# Substitutions in a minibinder against a Vibrionales DUF3024 protein

Target, a DUF3024 domain-containing protein from Vibrionales: MSVTQIATNRLYKEVEELCTKRNTNVPVELGKCLYVPLETGVELHKASYLLDSRHSEYTSPVAQILFDEGQQHWLFFIARFDGENYYWEPYATLTQSAHLEDILHEIEHDPAGCFW

Starting minibinder, 69 residues: NLTEREYIIIALHMNDKHLSNKSKRKFRKMAREAGLGKYEPEIEKIAKEKKTAKERLEEILKLIKEFLQ

Computed backbone of the complex, before any changes:
Amino acid sequence: MSVTQIATNRLYKEVEELCTKRNTNVPVELGKCLYVPLETGVELHKASYLLDSRHSEYTSPVAQILFDEGQQHWLFFIARFDGENYYWEPYATLTQSAHLEDILHEIEHDPAGCFW
Amino acid sequence: NLTEREYIIIALHMNDKHLSNKSKRKFRKMAREAGLGKYEPEIEKIAKEKKTAKERLEEILKLIKEFLQ
């Protein structure tokens, strides 16, 4: 198993834990945390239910975390919306870190109120 | 008729800066159909002024409880 595969498997485990913690402890009205695995990263999404009689789930992108194989550290992006399309913008407060925990802590606590 | 939770979800999402304009318009339409139209200015003010999601939820909850009295 490569260093990149080890890092990616750790990322998946820790993101799963973050999503479980949020979905257990944060009121459902604020949306549930879901993630989409990428080859060497994840996308985090917020899932909100539409309130018609058949309940549709609505998701929006929140954050992206990528492993930079060359630098052996984590890249951190926030979802932005230009009115029509989503795009990933480096998260200016913490664009990268050798410590995945710093990125996950920022997402969980959301001190600027910009993820949730 | 909608539950308290459903009113709260509508109110939280109609001005959510992370949603497309199309999605926000859909939630605003739902809000008007649900009878929240007169509260739209106050809901918008909460979205602009309350920085964290927790703060926004607390204020929206107060508003929805008043609406449902």
């Amino acid at each position: 198993m490569s260093v990149t595969q080890i890092a990616t498997n750790r990322l998946y485990k820790e993101v799963e834990e973050l999503c479980t913690k949020r979905n257990t402890n944060v009121p459902v009205e604020l949306g549930k945390c879901l993630y989409v695995p990428l080859e060497t990263g994840v996308e985090l999404h917020k899932a909100s239910y539409l309130l018609d009689s058949r309940h549709s789930e609505y998701t929006s992108p929140v954050a992206q975390i990528l492993f930079d194989e060359g630098q052996q550290h984590w890249l951190f992006f926030i979802a932005r919306f230009d009115g029509e399309n989503y795009y990933w913008e480096p998260y200016a407060t913490l664009t990268q870190s050798a410590h995945l925990e710093d990125i996950l802590h920022e997402i969980e606590h959301d001190p600027a109120g910009c993820f949730w | 008729n909608l539950t308290e939770r459903e009113y709260i979800i509508i109110a939280l999402h109609m001005n959510d800066k992370h949603l497309s304009n199309k999605s926000k318009r859909k939630f605003r339409k739902m809000a008007r159909e649900a009878g929240l139209g007169k509260y739209e200015p106050e809901i918008e003010k909460i979205a602009k002024e309350k920085k964290t999601a927790k703060e926004r939820l607390e204020e929206i909850l107060k508003l929805i409880k008043e609406f449902l009295q």

The site on the target includes a loop running from P27 to L30, strand residues such as K46, S48 and Y58, a loop carrying L50 and L51, and the C-terminal stretch from P111 to W116. It offers hydrophobic side chains, a few charges, and backbone groups available for hydrogen bonds.

All structures and binding effects here are computed estimates that only experiments could confirm. Each step is compared with its parent sequence, the best design up to that point.

## Step 1: E6W

Binder E6, in helix 1, rests against target L51. With E6W, would the complex be more or less stable?

Prediction: About equally stable. Tryptophan lies against the same leucine and finds no new partner, so its extra surface seems to add little. The parent sequence keeps E6.

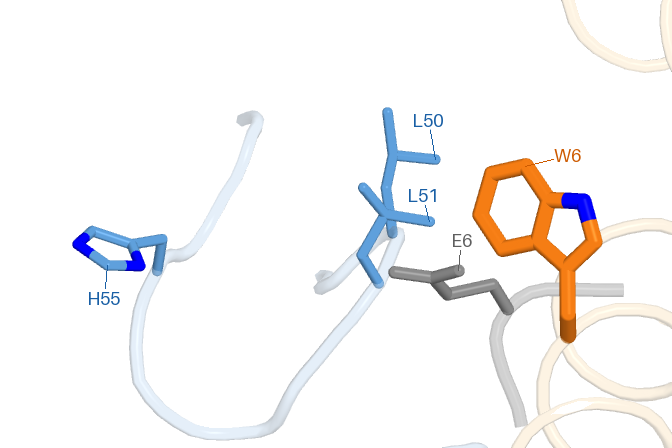
E6W beside target L50, L51 and H55, with the old side chain gray, the new one orange and target residues blue. Dashes in these pictures mark polar contacts in a single prediction; the text follows the consensus of the predictions, so the two can differ.

## Step 2: R56H

Binder R56, in helix 4, hydrogen bonds to the backbone of target W116. If we swap in R56H, does the binder hold on any differently?

Prediction: Yes, its hold weakens, so R56 stays. The variant cannot be placed reliably on the target. Histidine is probably too short to reach the backbone as arginine does.

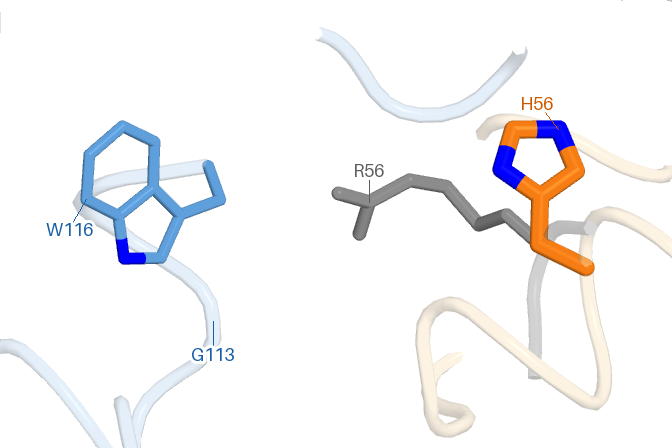
R56H with target G113 and W116.

## Step 3: L12Y and K17M

Binder L12, in helix 1, touches target E29, while binder loop residue K17 hydrogen bonds to the backbone of target G113. Do L12Y and K17M together compromise binding?

Prediction: No, binding is about the same, and neither is kept. Y12 meets target L30 and bonds to the W116 backbone, while M17 trades its hydrogen bond for contact with target C114. Gains and losses may cancel.

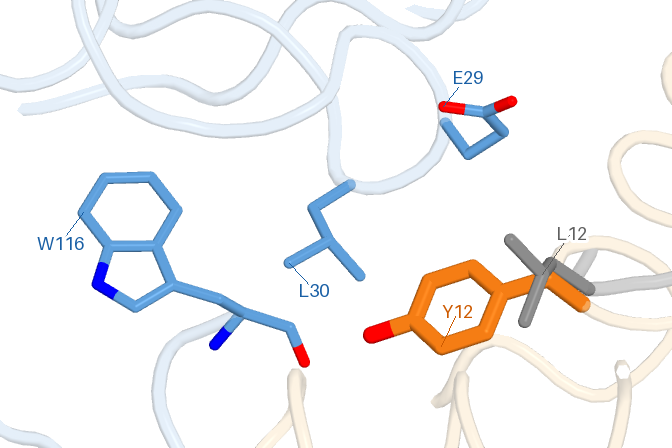
L12Y with target E29, L30 and W116.

## Step 4: I9M and E49A

Binder I9, in helix 1, sits against target E29 and L51, and binder loop residue E49 has no lasting contact. What is the expected outcome of I9M with E49A?

Prediction: Likely improved over the parent sequence, and both are carried forward. M9 keeps the same partners, A49 still has none, and binder T52 gains contact with target P111, though some helix 1 contacts disappear. The contacts do not explain the gain, and neither substitution can take the credit alone.

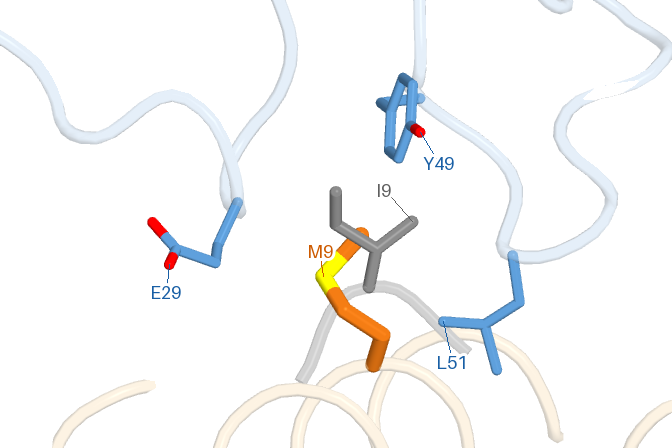
I9M with target E29, Y49 and L51.

## Step 5: A53T

Binder A53, in helix 4, nestles against target L30 and W116. Should A53T be considered a gain-of-binding variant?

Prediction: No, it loses a great deal of binding, and A53 stays. No dependable bound arrangement emerges. The space between those target residues probably fits a methyl group but not threonine's branched, polar side chain.

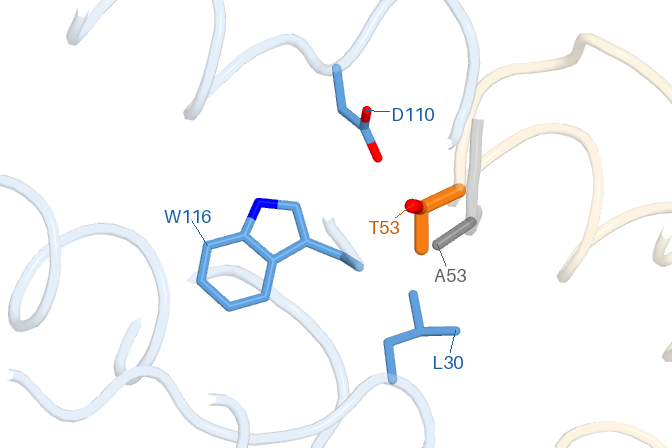
A53T with target L30, D110 and W116.

## Step 6: K54M

Binder K54, in helix 4, only grazes target L30. Would K54M make the complex more or less stable?

Prediction: More stable, and K54M joins the parent sequence. Methionine settles against target P27 and L30. A flexible, uncharged side chain likely suits this nonpolar patch better than lysine, whose tip prefers water.

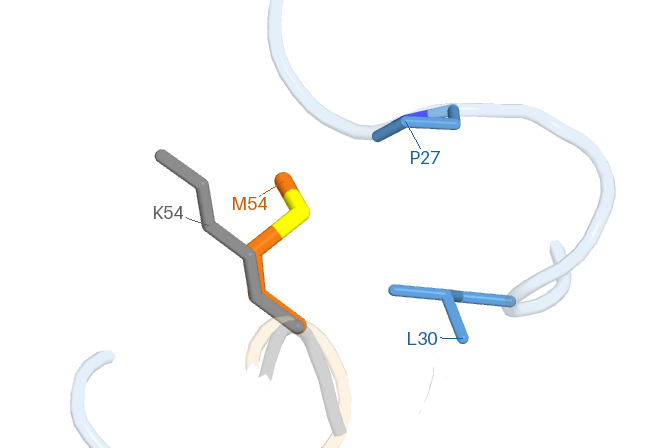
K54M with target P27 and L30.

## Step 7: S23I

Binder S23, in helix 2, makes no consistent target contact in the current parent sequence. Does S23I change the binder's hold?

Prediction: Yes, it holds on better, and S23I is kept. Isoleucine reaches target L50 and Y58, plausibly burying hydrophobic surface that serine leaves open. Elsewhere, binder M9 gains contact with target Y49, binder H13 bonds to that residue's backbone, and binder H18 meets target K46.

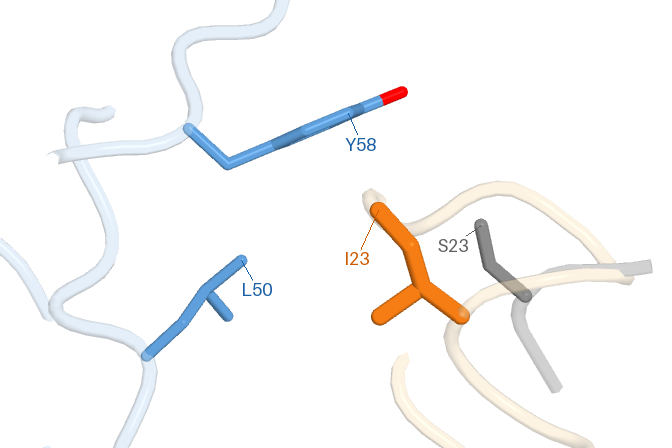
S23I with target L50 and Y58.

## Step 8: L19K and S20L

In the binder loop after helix 1, L19 lies against target L50 and Y58, and S20 brushes that same tyrosine. Do L19K and S20L compromise binding?

Prediction: Yes, severely, and both are dropped. The variant's position on the target is uncertain. Putting a charge against a hydrophobic patch is a likely cause, but the effect of S20L cannot be separated out.

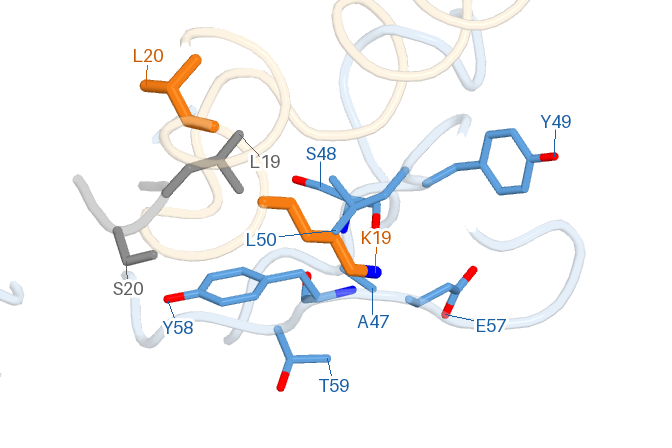
L19K and S20L laid onto the earlier design's pose, with target residues including Y49, L50 and Y58.

## Step 9: H18K

Binder loop residue H18 touches target K46 and hydrogen bonds to target S60 and the F115 backbone, while its own backbone bonds to target Y86. How is H18K expected to compare with the parent sequence?

Prediction: Likely impaired, so H18 stays. Lysine keeps the Y86 bond but otherwise turns to the backbone of target A79 and C114, and binder K17 loses its bonds to target G113 and C114. The longer side chain may displace its neighbor.

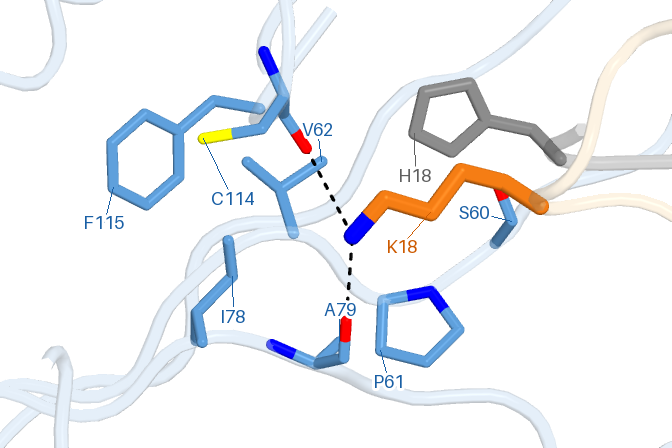
H18K with target residues including S60, A79, C114 and F115.

## Step 10: K51E

Binder K51, in the loop before helix 4, skims target P111, A112 and G113. Does K51E count as a gain-of-binding variant?

Prediction: No, binding falls sharply, and K51 stays. Glutamate skims the same residues, while binder K17 loses its bond to target C114 and binder T52 leaves target P111. These changes hardly explain so large a drop. Repulsion from target D110 or the C-terminal carboxylate is one possibility.

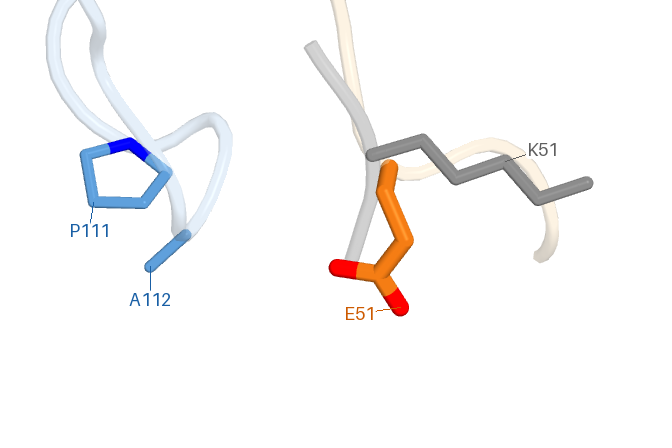
K51E with target P111 and A112.

## Step 11: M9T

Binder M9 now contacts target E29, Y49 and L51. If M9T goes in, is the complex more or less stable?

Prediction: About equally stable, and M9 remains. Threonine touches only target L51, and binder H18 loses its bond to target S60. Methionine's wider reach appears dispensable.

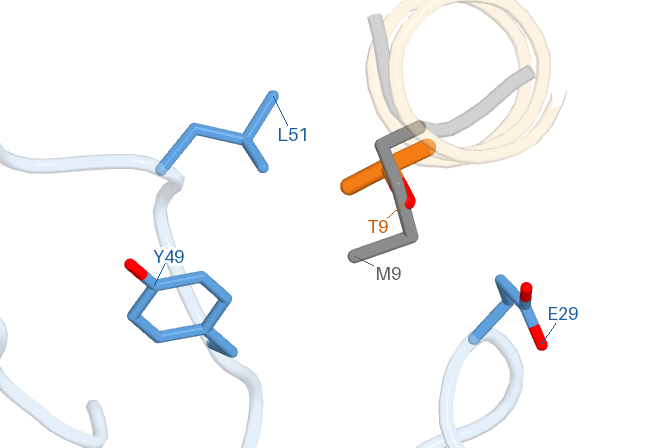
M9T with target E29, Y49 and L51.

## Step 12: H18N

Binder H18 links target K46, S60, Y86 and F115. With H18N swapped in, does the binder hold on any differently?

Prediction: Not really, and the parent sequence is unchanged. Asparagine hydrogen bonds to target K46, and its backbone bonds to target S60 and Y86. A compact polar residue seems able to build an equivalent network.

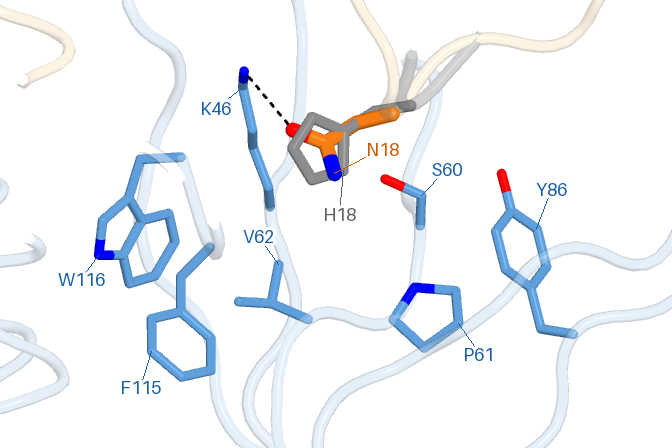
H18N with target residues including K46, S60, Y86 and F115.

## Step 13: M9W

From helix 1, binder M9 lies among target E29, Y49 and L51. Does M9W compromise binding?

Prediction: Yes, badly, so M9 stays. Tryptophan keeps those partners, adds target L50 and bonds to the Y49 backbone. However, binder H13 loses its own bond to that backbone, and binder K17 and H18 lose theirs to target C114 and S60. The bulky ring probably makes its contacts at the expense of the surrounding interface.

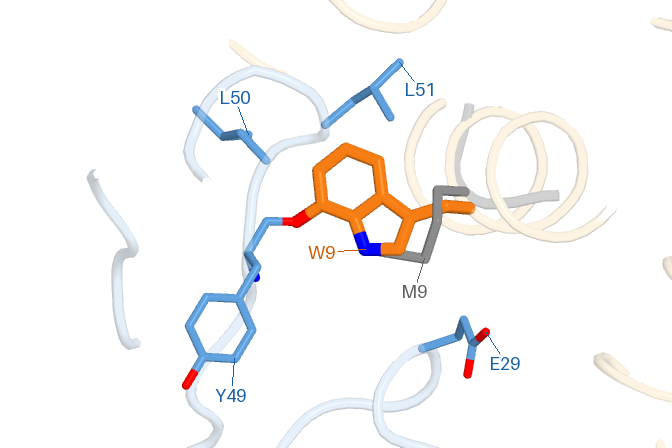
M9W with target E29, Y49, L50 and L51.

## Step 14: K50L

Binder K50, in the loop before helix 4, has only glancing contact with target P111 and A112. What binding outcome is expected for K50L?

Prediction: Likely much impaired relative to the parent sequence, which keeps K50. There is no trustworthy bound structure, and lysine's faint contacts do not account for the loss. Its charge or its influence on loop shape may matter.

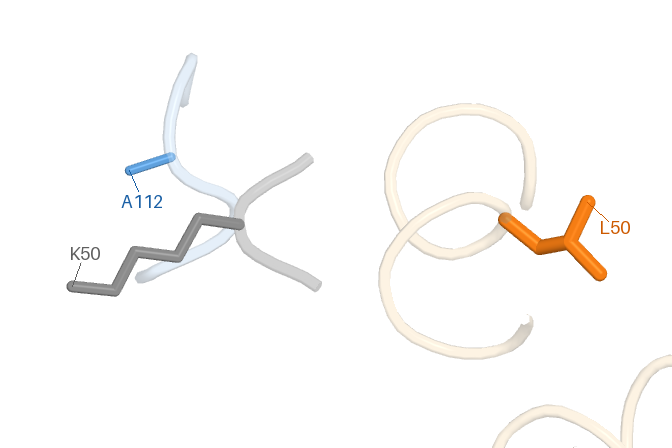
K50L laid onto the earlier design's pose, beside target A112.

## Step 15: M9H

Binder M9 presents a flexible, nonpolar chain to target E29, Y49 and L51. Is M9H a gain-of-binding variant?

Prediction: No, it loses binding and is set aside. Histidine touches target Y49 and L51 and bonds to the Y49 backbone, while binder H13, K17 and H18 lose the same bonds as with tryptophan. Even a small ring may compete with H13.

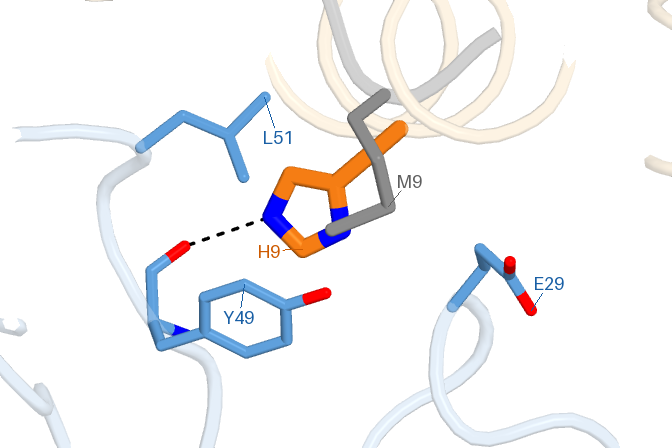
M9H with target E29, Y49 and L51.

## Step 16: E6L

Binder E6 still leans on target L51 from helix 1. Would E6L leave the complex more or less stable?

Prediction: About equally stable, so E6 remains. Leucine touches the same residue, and elsewhere new packing accompanies the loss of a salt bridge between binder K26 and target D52. As with E6W, greater hydrophobicity here seems to earn nothing.

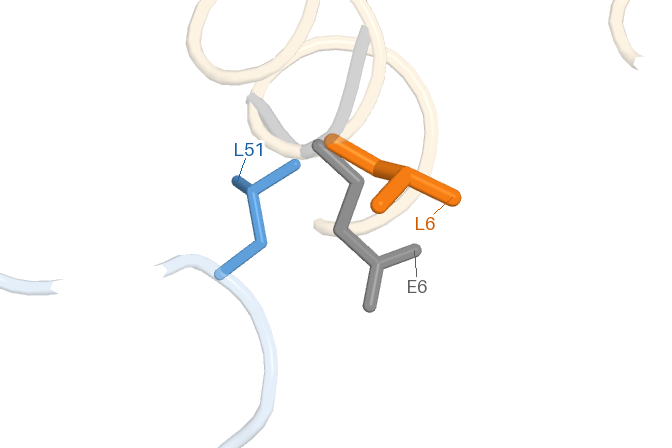
E6L with target L51.

## Step 17: E6G and K17E

Binder E6 contacts target L51, and binder K17 hydrogen bonds to the backbone of target G113 and C114. Do E6G and K17E together alter the binder's hold?

Prediction: Yes, its hold weakens, and neither is kept. G6 scarcely reaches target L51, and E17 gives up both bonds, merely brushing target F81. Glutamate cannot donate hydrogen bonds as lysine does, and glycine may loosen helix 1, so either could be responsible.

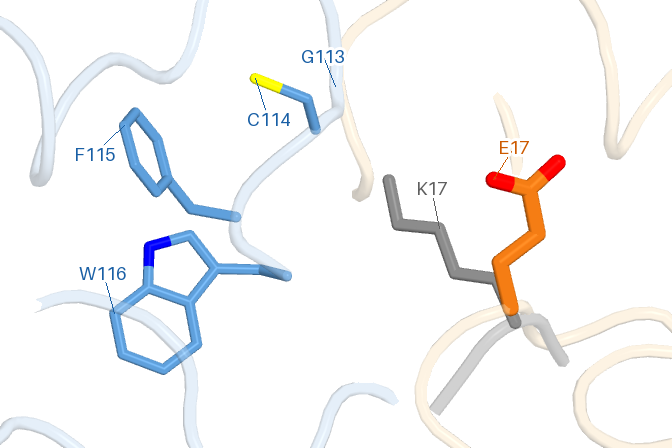
K17E with target G113, C114, F115 and W116.

## Step 18: M9F

Binder M9 fits against target E29, Y49 and L51. Is binding compromised by M9F?

Prediction: Yes, heavily, and M9 stays. Phenylalanine contacts target Y49, L50 and L51, but the binder shifts on the target. Binder H13 and K17 again lose their bonds to target Y49 and C114. This ring has no polar atoms, which suggests that rigid bulk is the difficulty the aromatic variants share.

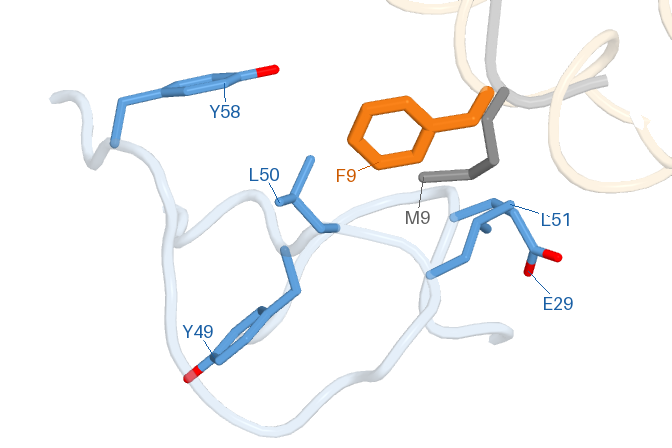
M9F with target E29, Y49, L50, L51 and Y58.

## Step 19: H18Q

From its loop, binder H18 engages target K46, S60, Y86 and F115. How is H18Q expected to fare against the parent sequence?

Prediction: Likely impaired, so H18 stays. Glutamine bonds to target K46 and keeps the Y86 and F115 bonds, but not the one to S60. Binder K17, I23 and K26 also lose contacts. Like lysine, glutamine may be too long and flexible for a spot that accepts histidine and asparagine.

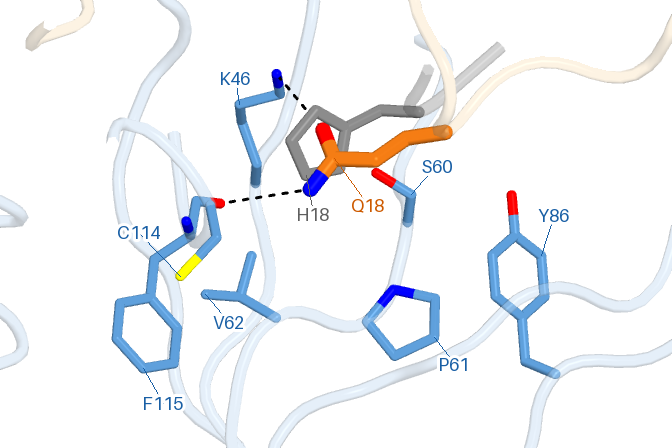
H18Q with target residues including K46, S60, Y86 and F115.

## The design with I9M, S23I, E49A and K54M

The best design overall is the parent sequence from step 7: NLTEREYIMIALHMNDKHLSNKIKRKFRKMAREAGLGKYEPEIEKIAKAKKTAMERLEEILKLIKEFLQ

It is predicted to bind far better than the start, and its interface is modelled with confidence.

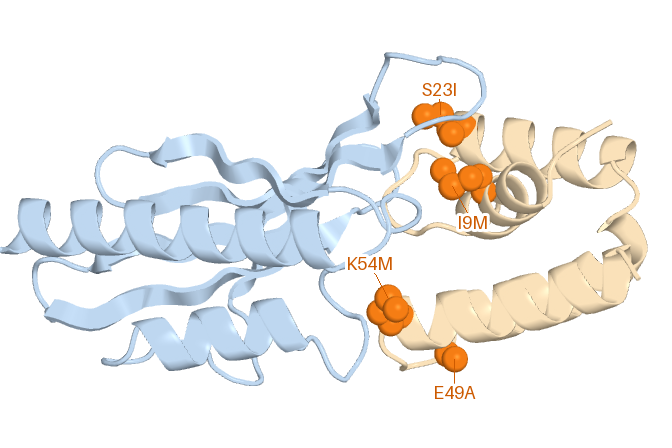
The whole final complex, with the target pale blue, the binder pale orange and side chains that differ from the start as orange spheres.

## What does this target want from a binder?

The predictions favor hydrophobic cover on two target patches. Target L50 and Y58 take binder L19 and I23, and target P27 and L30 take binder M54 and L57. S23I and K54M each improve predicted binding on their own. Close by, binder position 53 does better as alanine than as threonine against target L30 and W116.

They also favor long hydrogen bond donors facing the target's C-terminal backbone, notably binder R56 and probably K17, although K17 is only changed in pairs and methionine there is tolerated alongside L12Y. Binder K50 and K51 are worth keeping despite their light contacts. Binder position 18 suits a compact polar residue, histidine or asparagine, that preserves a bond to target S60.

Binder position 9 accepts methionine or threonine, and position 6 accepts glutamate, leucine or tryptophan about equally. The predictions argue against rings at binder position 9, long flexible side chains at 18 and a negative charge at 51. With less certainty, because the substitutions come in pairs, they also disfavor lysine at 19 and glutamate at 17. Extra contact at one position appears to be a poor trade when it costs hydrogen bonds across the rest of the interface.